The target is a phenylpyruvate tautomerase MIF-related protein from Christensenella, or possibly one domain of it.

Target sequence: MPYININTNKQLAPEKKQELQAKLGDLISILPGKTAEQTLIKISDGCDMYRRGFDGPLCMIEIYLYQMQAFQNKAELSGAIVALLEKDYGVPASNLYIKFEEMPIWVSNGALK

Starting minibinder sequence: SLELAILRYDLREFKKFHRKTQRIHALAKRLVAAAEAEGAPQEEIQRLKDFRDNRKGAAAEYRAIIQDLQRRIRAVLAQ

Predicted structure:
């Protein structure tokens, strides 16, 4: 049951947001047992974000996962996300941060797991 | 080797999560027993039983992952 929280200072048209959520949802299946249908995606654009010495689009992505995932699966997923944001959204890899948090307990469909 | 280092890292991390999951399963078993002894609503008891069973399944999944990582490490060391 993934939760993806993506924050950017870039302004995104509604169509670009719909494209981004669809592509992120498809990419989550790189992680065994995870599907787009299980995934909640929050997009915050136009955020006040600052990093000294960096101009242009900044992005922070927090990926919360129910249960642990193997290192190589997270490496593959993060590589695909970096490529997506750089190619289709103009966010340089140097301006993108991705964080993973793995949780042993979750609530989904009204049930503690 | 790089492969070995990654496998050993994953083994350590999955063992930590396995231990956490086993402790939560043990807690869930105690919660079911307490809820039954106190005559809690059957709906509440069933939610606790589902949580207990889910934690047991998660622990079994981690055990299988750990065993697979151990096999892969042995295979790398035998090369």
């Amino acid at each position: 049951m993934p939760y993806i929280n993506i924050n950017t200072n870039k302004q995104l048209a509604p169509e670009k947001k719909q494209e981004l959520q669809a592509k992120l949802g498809d990419l989550i299946s790189i992680l065994p047992g995870k599907t787009a249908e299980q995934t909640l995606i929050k997009i915050s654009d136009g955020c006040d974000m600052y990093r000294r010495g960096f101009d242009g689009p900044l992005c922070m992505i927090e990926i919360y996962l129910y249960q642990m995932q193997a290192f190589q699966n997270k490496a593959e997923l993060s590589g695909a996300i970096v490529a997506l944001l750089e190619k289709d959204y103009g966010v340089p890899a140097s301006n993108l941060y991705i964080k993973f948090e793995e949780m042993p307990i979750w609530v989904s469909n009204g049930a503690l797991k | 080797s790089l492969e070995l280092a990654i496998l050993r890292y994953d083994l350590r991390e999955f063992k930590k999560f396995h231990r956490k999951t086993q402790r939560i399963h043990a807690l869930a078993k105690r919660l079911v027993a307490a809820a039954e002894a106190e005559g809690a609503p059957q709906e509440e008891i069933q939610r606790l039983k589902d949580f207990r069973d889910n934690r047991k399944g998660a622990a079994a999944e981690y055990r299988a992952i750990i065993q697979d990582l151990q096999r892969r490490i042995r295979a790398v060391l035998a090369q």

All structures and binding effects described here are computed; none has been measured.

On the binder's first helix, E13 rests against target M68, and F14 against M68, Q69 and A70. Is E13K with F14L predicted to improve on the starting design?

Prediction: No, a step backward. The variant has no reliable modelled placement on the target. Reversing a charge or losing an aromatic ring could each be responsible.

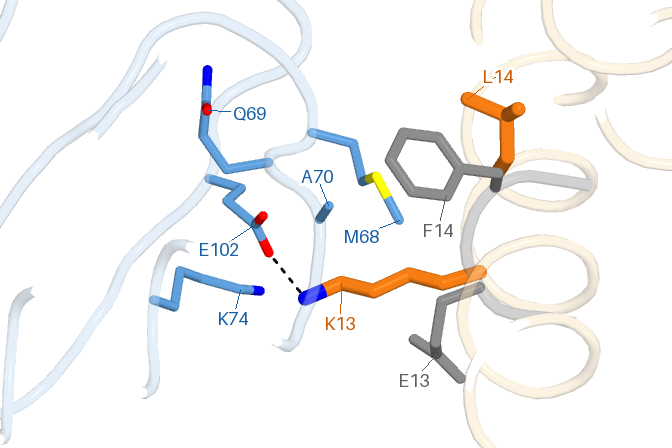
E13K and F14L near target M68, Q69, A70, K74 and E102, with old side chains in gray, new ones in orange and target residues in blue. In every panel, a dashed line is a polar contact in that particular model; the discussion ignores those that don't recur across predictions.

Also on the first helix, binder I24 lies against target P104 and I105. What verdict would you give I24V paired with E13M, which replaces the glutamate beside M68?

Prediction: Unfavourable; computed binding goes down, and the pose is uncertain. Valine may be too short for this nonpolar patch, though E13M could equally be the cause.

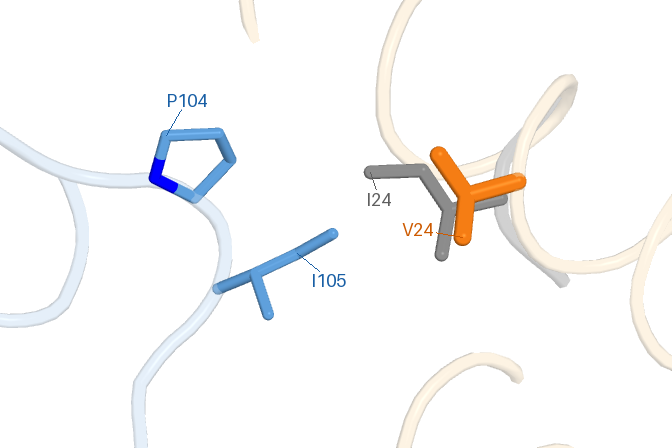
I24V beside target P104 and I105.

Binder Y9, on the first helix, contacts target F71, while E13 contacts M68. How would you rate Y9S with E13S: helps, hurts or neutral?

Prediction: Hurts, badly. No dependable complex emerges. Two small serines probably leave the greasy side chains of F71 and M68 poorly covered.

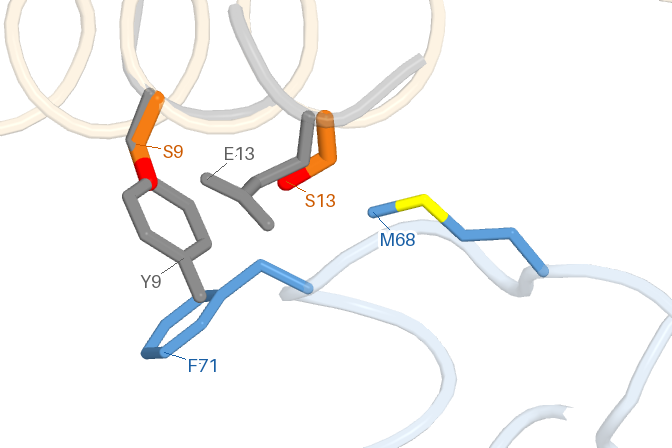
Y9S and E13S near target M68 and F71, with the variant laid onto the earlier design's pose.

Binder D10, on the first helix, sits against target A70 and F71 and hydrogen-bonds to the F71 backbone. Does D10H leave binding intact?

Prediction: No, it severely impairs modelled binding, and the placement becomes doubtful. A compact carboxylate suits an exposed backbone NH, and the bulkier histidine probably cannot reproduce that fit.

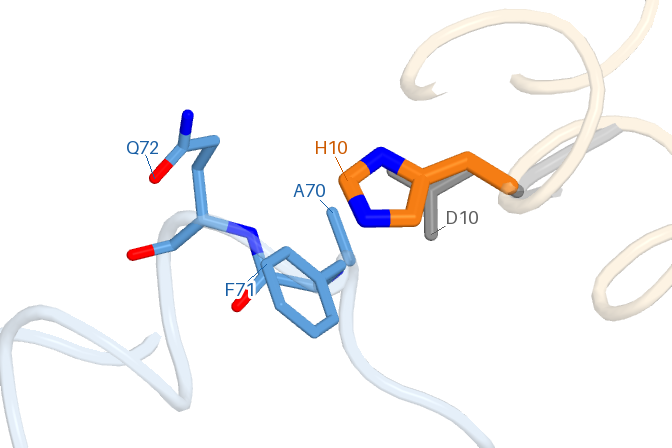
D10H near target A70, F71 and Q72, with the variant laid onto the earlier design's pose.

On the binder's second helix, F51 touches target I105, L112 and K113. Is the interaction likely to be reinforced by F51L?

Prediction: No, likely undermined. Leucine keeps the position hydrophobic but may not span this surface as the ring does. With no trustworthy pose, that explanation stays tentative.

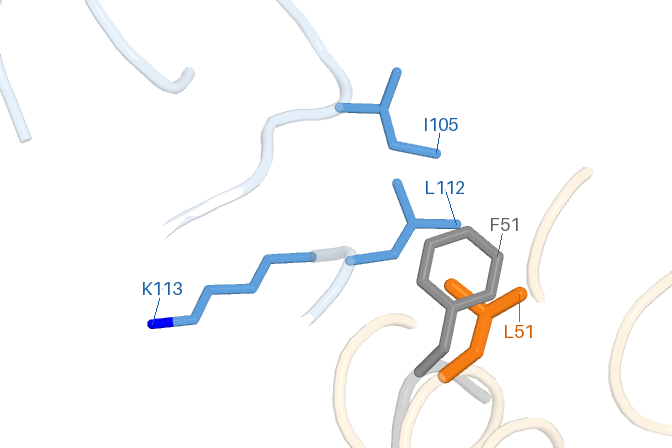
F51L beside target I105, L112 and K113.

Early in the first helix, binder I6 meets target F71 and Q72, and Y9 also leans on F71. Would you expect I6Q with Y9N to beat the best design so far, still the starting one?

Prediction: No, a large step backward. The binder finds no convincing position. Polar amides are probably poor partners for the F71 ring, though the two effects cannot be separated.

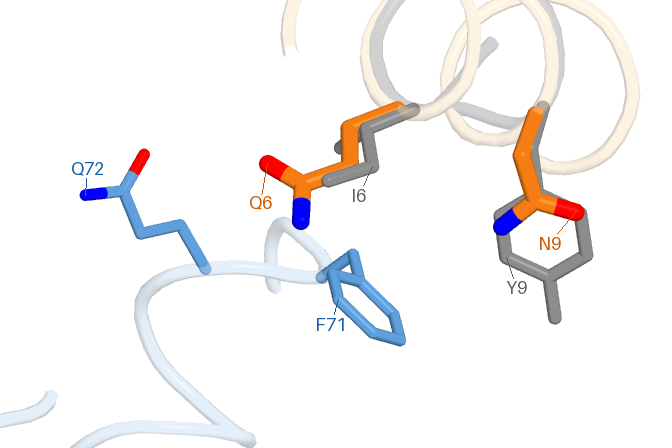
I6Q and Y9N near target F71 and Q72.

Binder F17, midway along the first helix, lies on target M68, E102 and P104, while F51 meets I105, L112 and K113. What is your verdict on F17W with F51D?

Prediction: Neutral; computed binding is about flat, and neither mutation is kept. W17 additionally reaches Q67 and M103, whereas D51 only grazes L112. Binder R55 gains a hydrogen bond to the K113 backbone, and binder N54 loses contact with K113. These gains may offset the losses, but the result also shows that a ring at 51 is not indispensable.

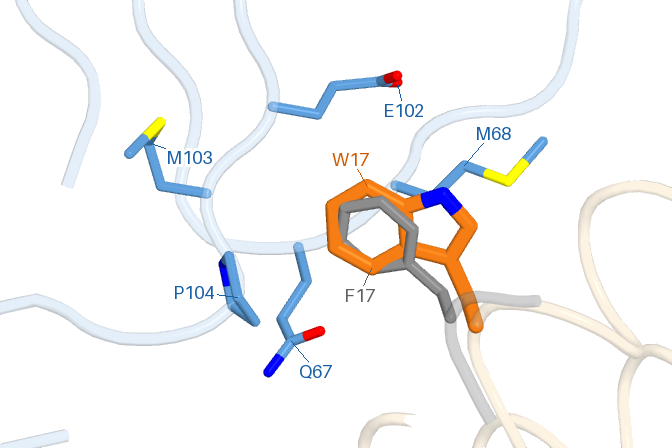
F17W among target Q67, M68, E102, M103 and P104.

Binder F14 covers the target loop at M68, Q69 and A70. Does F14V, on its own, help, hurt or make no difference?

Prediction: Hurts. The modelled arrangement is unreliable. Together with the earlier variant carrying F14L, this suggests that the loop favours a broad ring over a smaller aliphatic group.

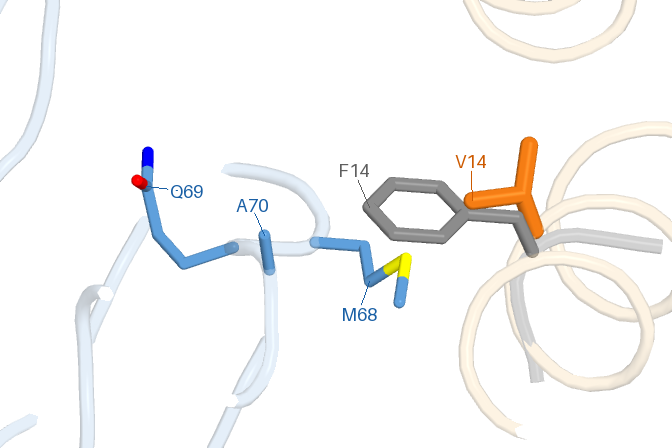
F14V beside target M68, Q69 and A70.

On the second helix, binder R55 hydrogen-bonds to target Y66 and the P104 backbone, a turn away from F51 and its contacts with I105, L112 and K113. Is binding preserved under F51Q with R55L?

Prediction: No, predicted binding is impaired, with no settled pose. Leucine cannot donate the arginine's hydrogen bonds, a plausible cost, although F51Q may contribute too.

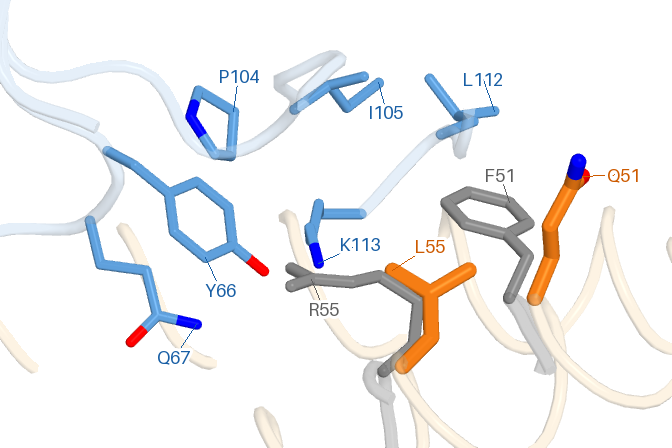
F51Q and R55L near target Y66, Q67, P104, I105, L112 and K113.

Binder D10 touches target A70 and F71 and bonds to the latter's backbone. Is D10I likely to strengthen the interaction?

Prediction: No, likely much weakened. The complex cannot be modelled with assurance. Isoleucine has no side-chain hydrogen-bond acceptor, and this result, like D10H, points to a specific need for aspartate's size and polarity.

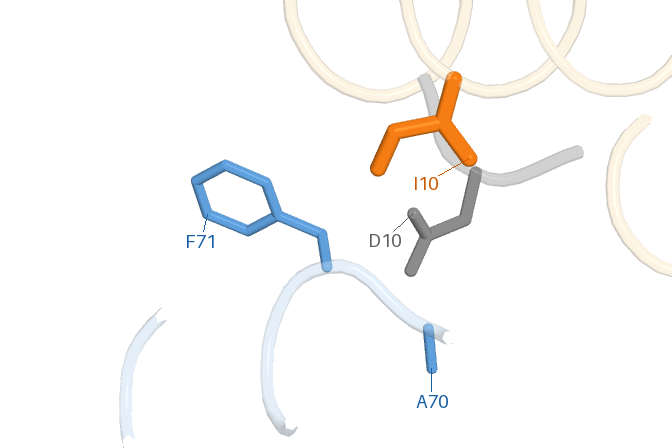
D10I beside target A70 and F71.

Binder T21, on the first helix, makes no consistent target contact. Y62, on the second, lies against target Q67 and M68 and hydrogen-bonds to the M68 backbone. Is T21I with Y62H predicted to be an improvement?

Prediction: Yes, a large improvement, and both mutations carry forward in the best design so far. I21 brushes Q67 and P104, while H62 retains only the Q67 contact. Binder R55 gains a hydrogen bond to Q67, and binder I6 loses touch with Q72. The smaller histidine may let the binder settle differently around Q67, or isoleucine may add useful nonpolar surface. The contacts do not fully explain the gain, and neither mutation can be credited alone.

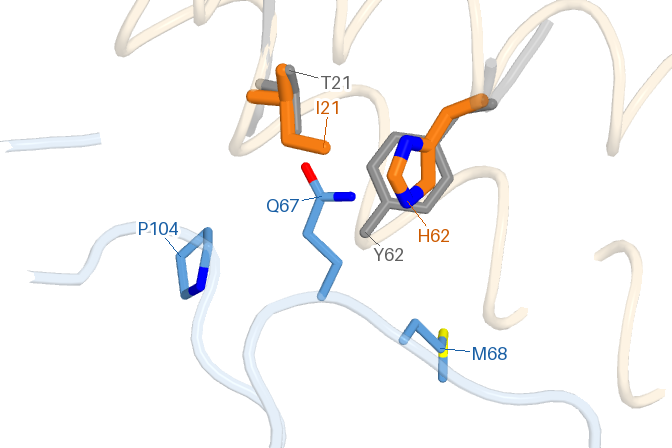
T21I and Y62H near target Q67, M68 and P104.

Binder R55 now hydrogen-bonds to target Y66, Q67 and the P104 backbone. What verdict would you give R55K?

Prediction: Favourable; computed binding goes up, and R55K joins the best design so far. Lysine gives up the Q67 bond, keeps those to Y66 and P104, and rests against target K113. Binder I6 regains Q72, while F51 loses I105. The slimmer side chain may fit better while still donating the hydrogen bonds that leucine could not.

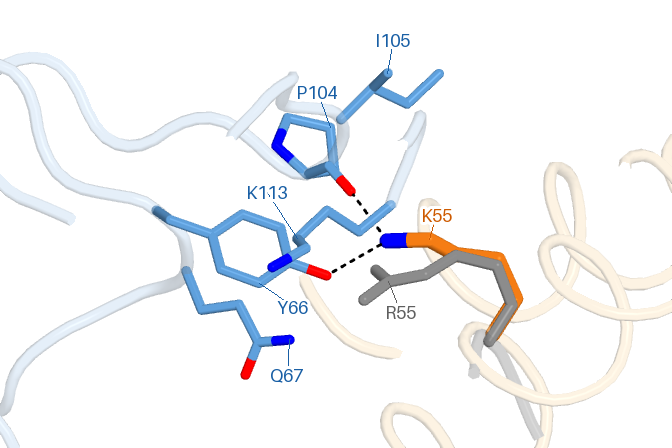
R55K among target Y66, Q67, P104, I105 and K113.

Binder E13 contacts target M68, and E61, on the second helix, only skims Q67. Would you rate E13R with E61N as helpful, harmful or neutral?

Prediction: Harmful, by a wide margin, so both are dropped. R13 keeps M68, hydrogen-bonds to the Q69 backbone and forms a salt bridge with E102, but also approaches the positive target K74. N61 has no lasting contact, and binder K20 gains one with P104. Repulsion from K74 may outweigh the new bonds, or losing either glutamate may be costly in itself.

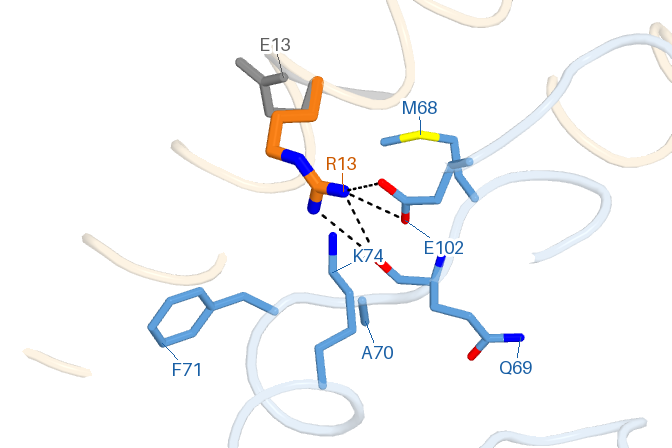
E13R near target M68, Q69, A70, F71, K74 and E102.

Binder R23, on the first helix, has no persistent contact with the target. Does R23G leave binding intact?

Prediction: Yes, modelled binding is essentially untouched, and the mutation is not adopted. G23 makes no regular contact either. Glycine tends to destabilise helices, but no clear cost appears here.

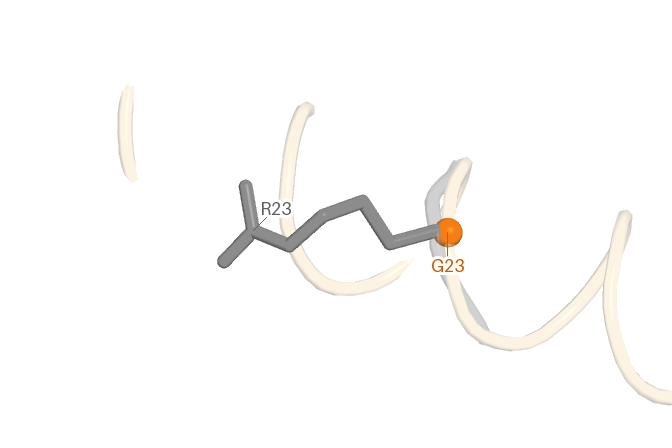
R23G, with no target residue close enough to be drawn.

Binder I6 sits against target F71 and Q72. Is the interaction likely to be reinforced by I6R?

Prediction: No, likely undermined. R6 still reaches Q72 but loses F71. As the earlier variant carrying I6Q also suggests, that ring seems to prefer a nonpolar neighbour.

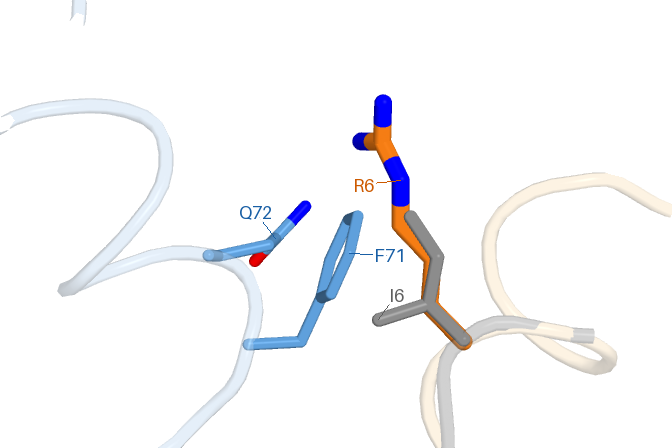
I6R beside target F71 and Q72.

Binder F17 now spreads over target Q67, M68, E102, M103 and P104, with E13 alongside on M68. Is E13T with F17V predicted to improve on the best design so far?

Prediction: No, a large step backward, with no credible pose. Valine probably cannot cover the surface that phenylalanine or tryptophan does, though E13T may share the blame.

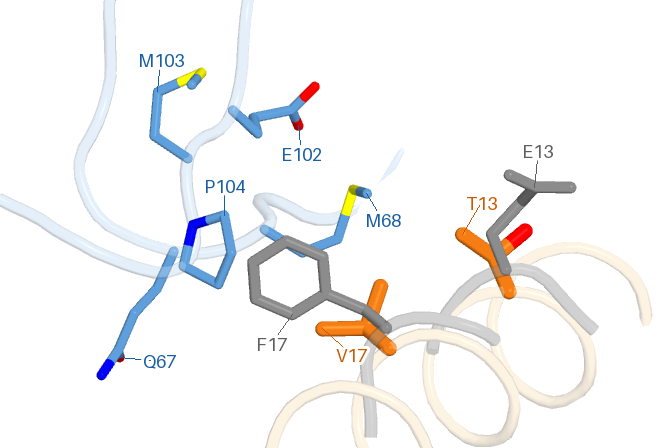
E13T and F17V near target Q67, M68, E102, M103 and P104.

The best design overall carries T21I, Y62H and R55K. It has a confidently modelled interface and is predicted to bind far better than the start.

Final sequence: SLELAILRYDLREFKKFHRKIQRIHALAKRLVAAAEAEGAPQEEIQRLKDFRDNKKGAAAEHRAIIQDLQRRIRAVLAQ

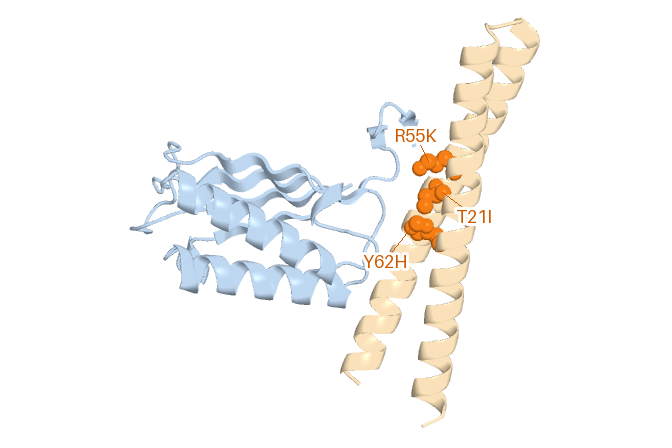
The final complex, with the target in pale blue, the binder in pale orange and the side chains that differ from the start as orange spheres.

For this target, the predictions favour a first helix that lays nonpolar and aromatic side chains along the surface: I6 and Y9 on target F71, F14 on M68 to A70, a large ring at 17 between M68 and P104, and I24 on P104 and I105. Of these, only positions 6 and 14 were changed alone. Among them belongs D10, whose bond to the F71 backbone appears especially hard to replace. E13 is worth keeping, since every variant lacking it fares worse, although each carries a second mutation.

On the second helix, the predictions favour lysine at 55 as a donor to target Y66 and the P104 backbone, and histidine at 62 beside Q67, together with isoleucine at 21 on the first helix. N54 also bonds to Y66 but is untested. Phenylalanine at 51 does better than leucine, though aspartate is tolerated alongside W17.

The predictions argue against shrinking the rings at 14 and 17, replacing the F71 partners at 6 and 9 with small or strongly polar residues, and, more tentatively, bringing positive charge near target K74.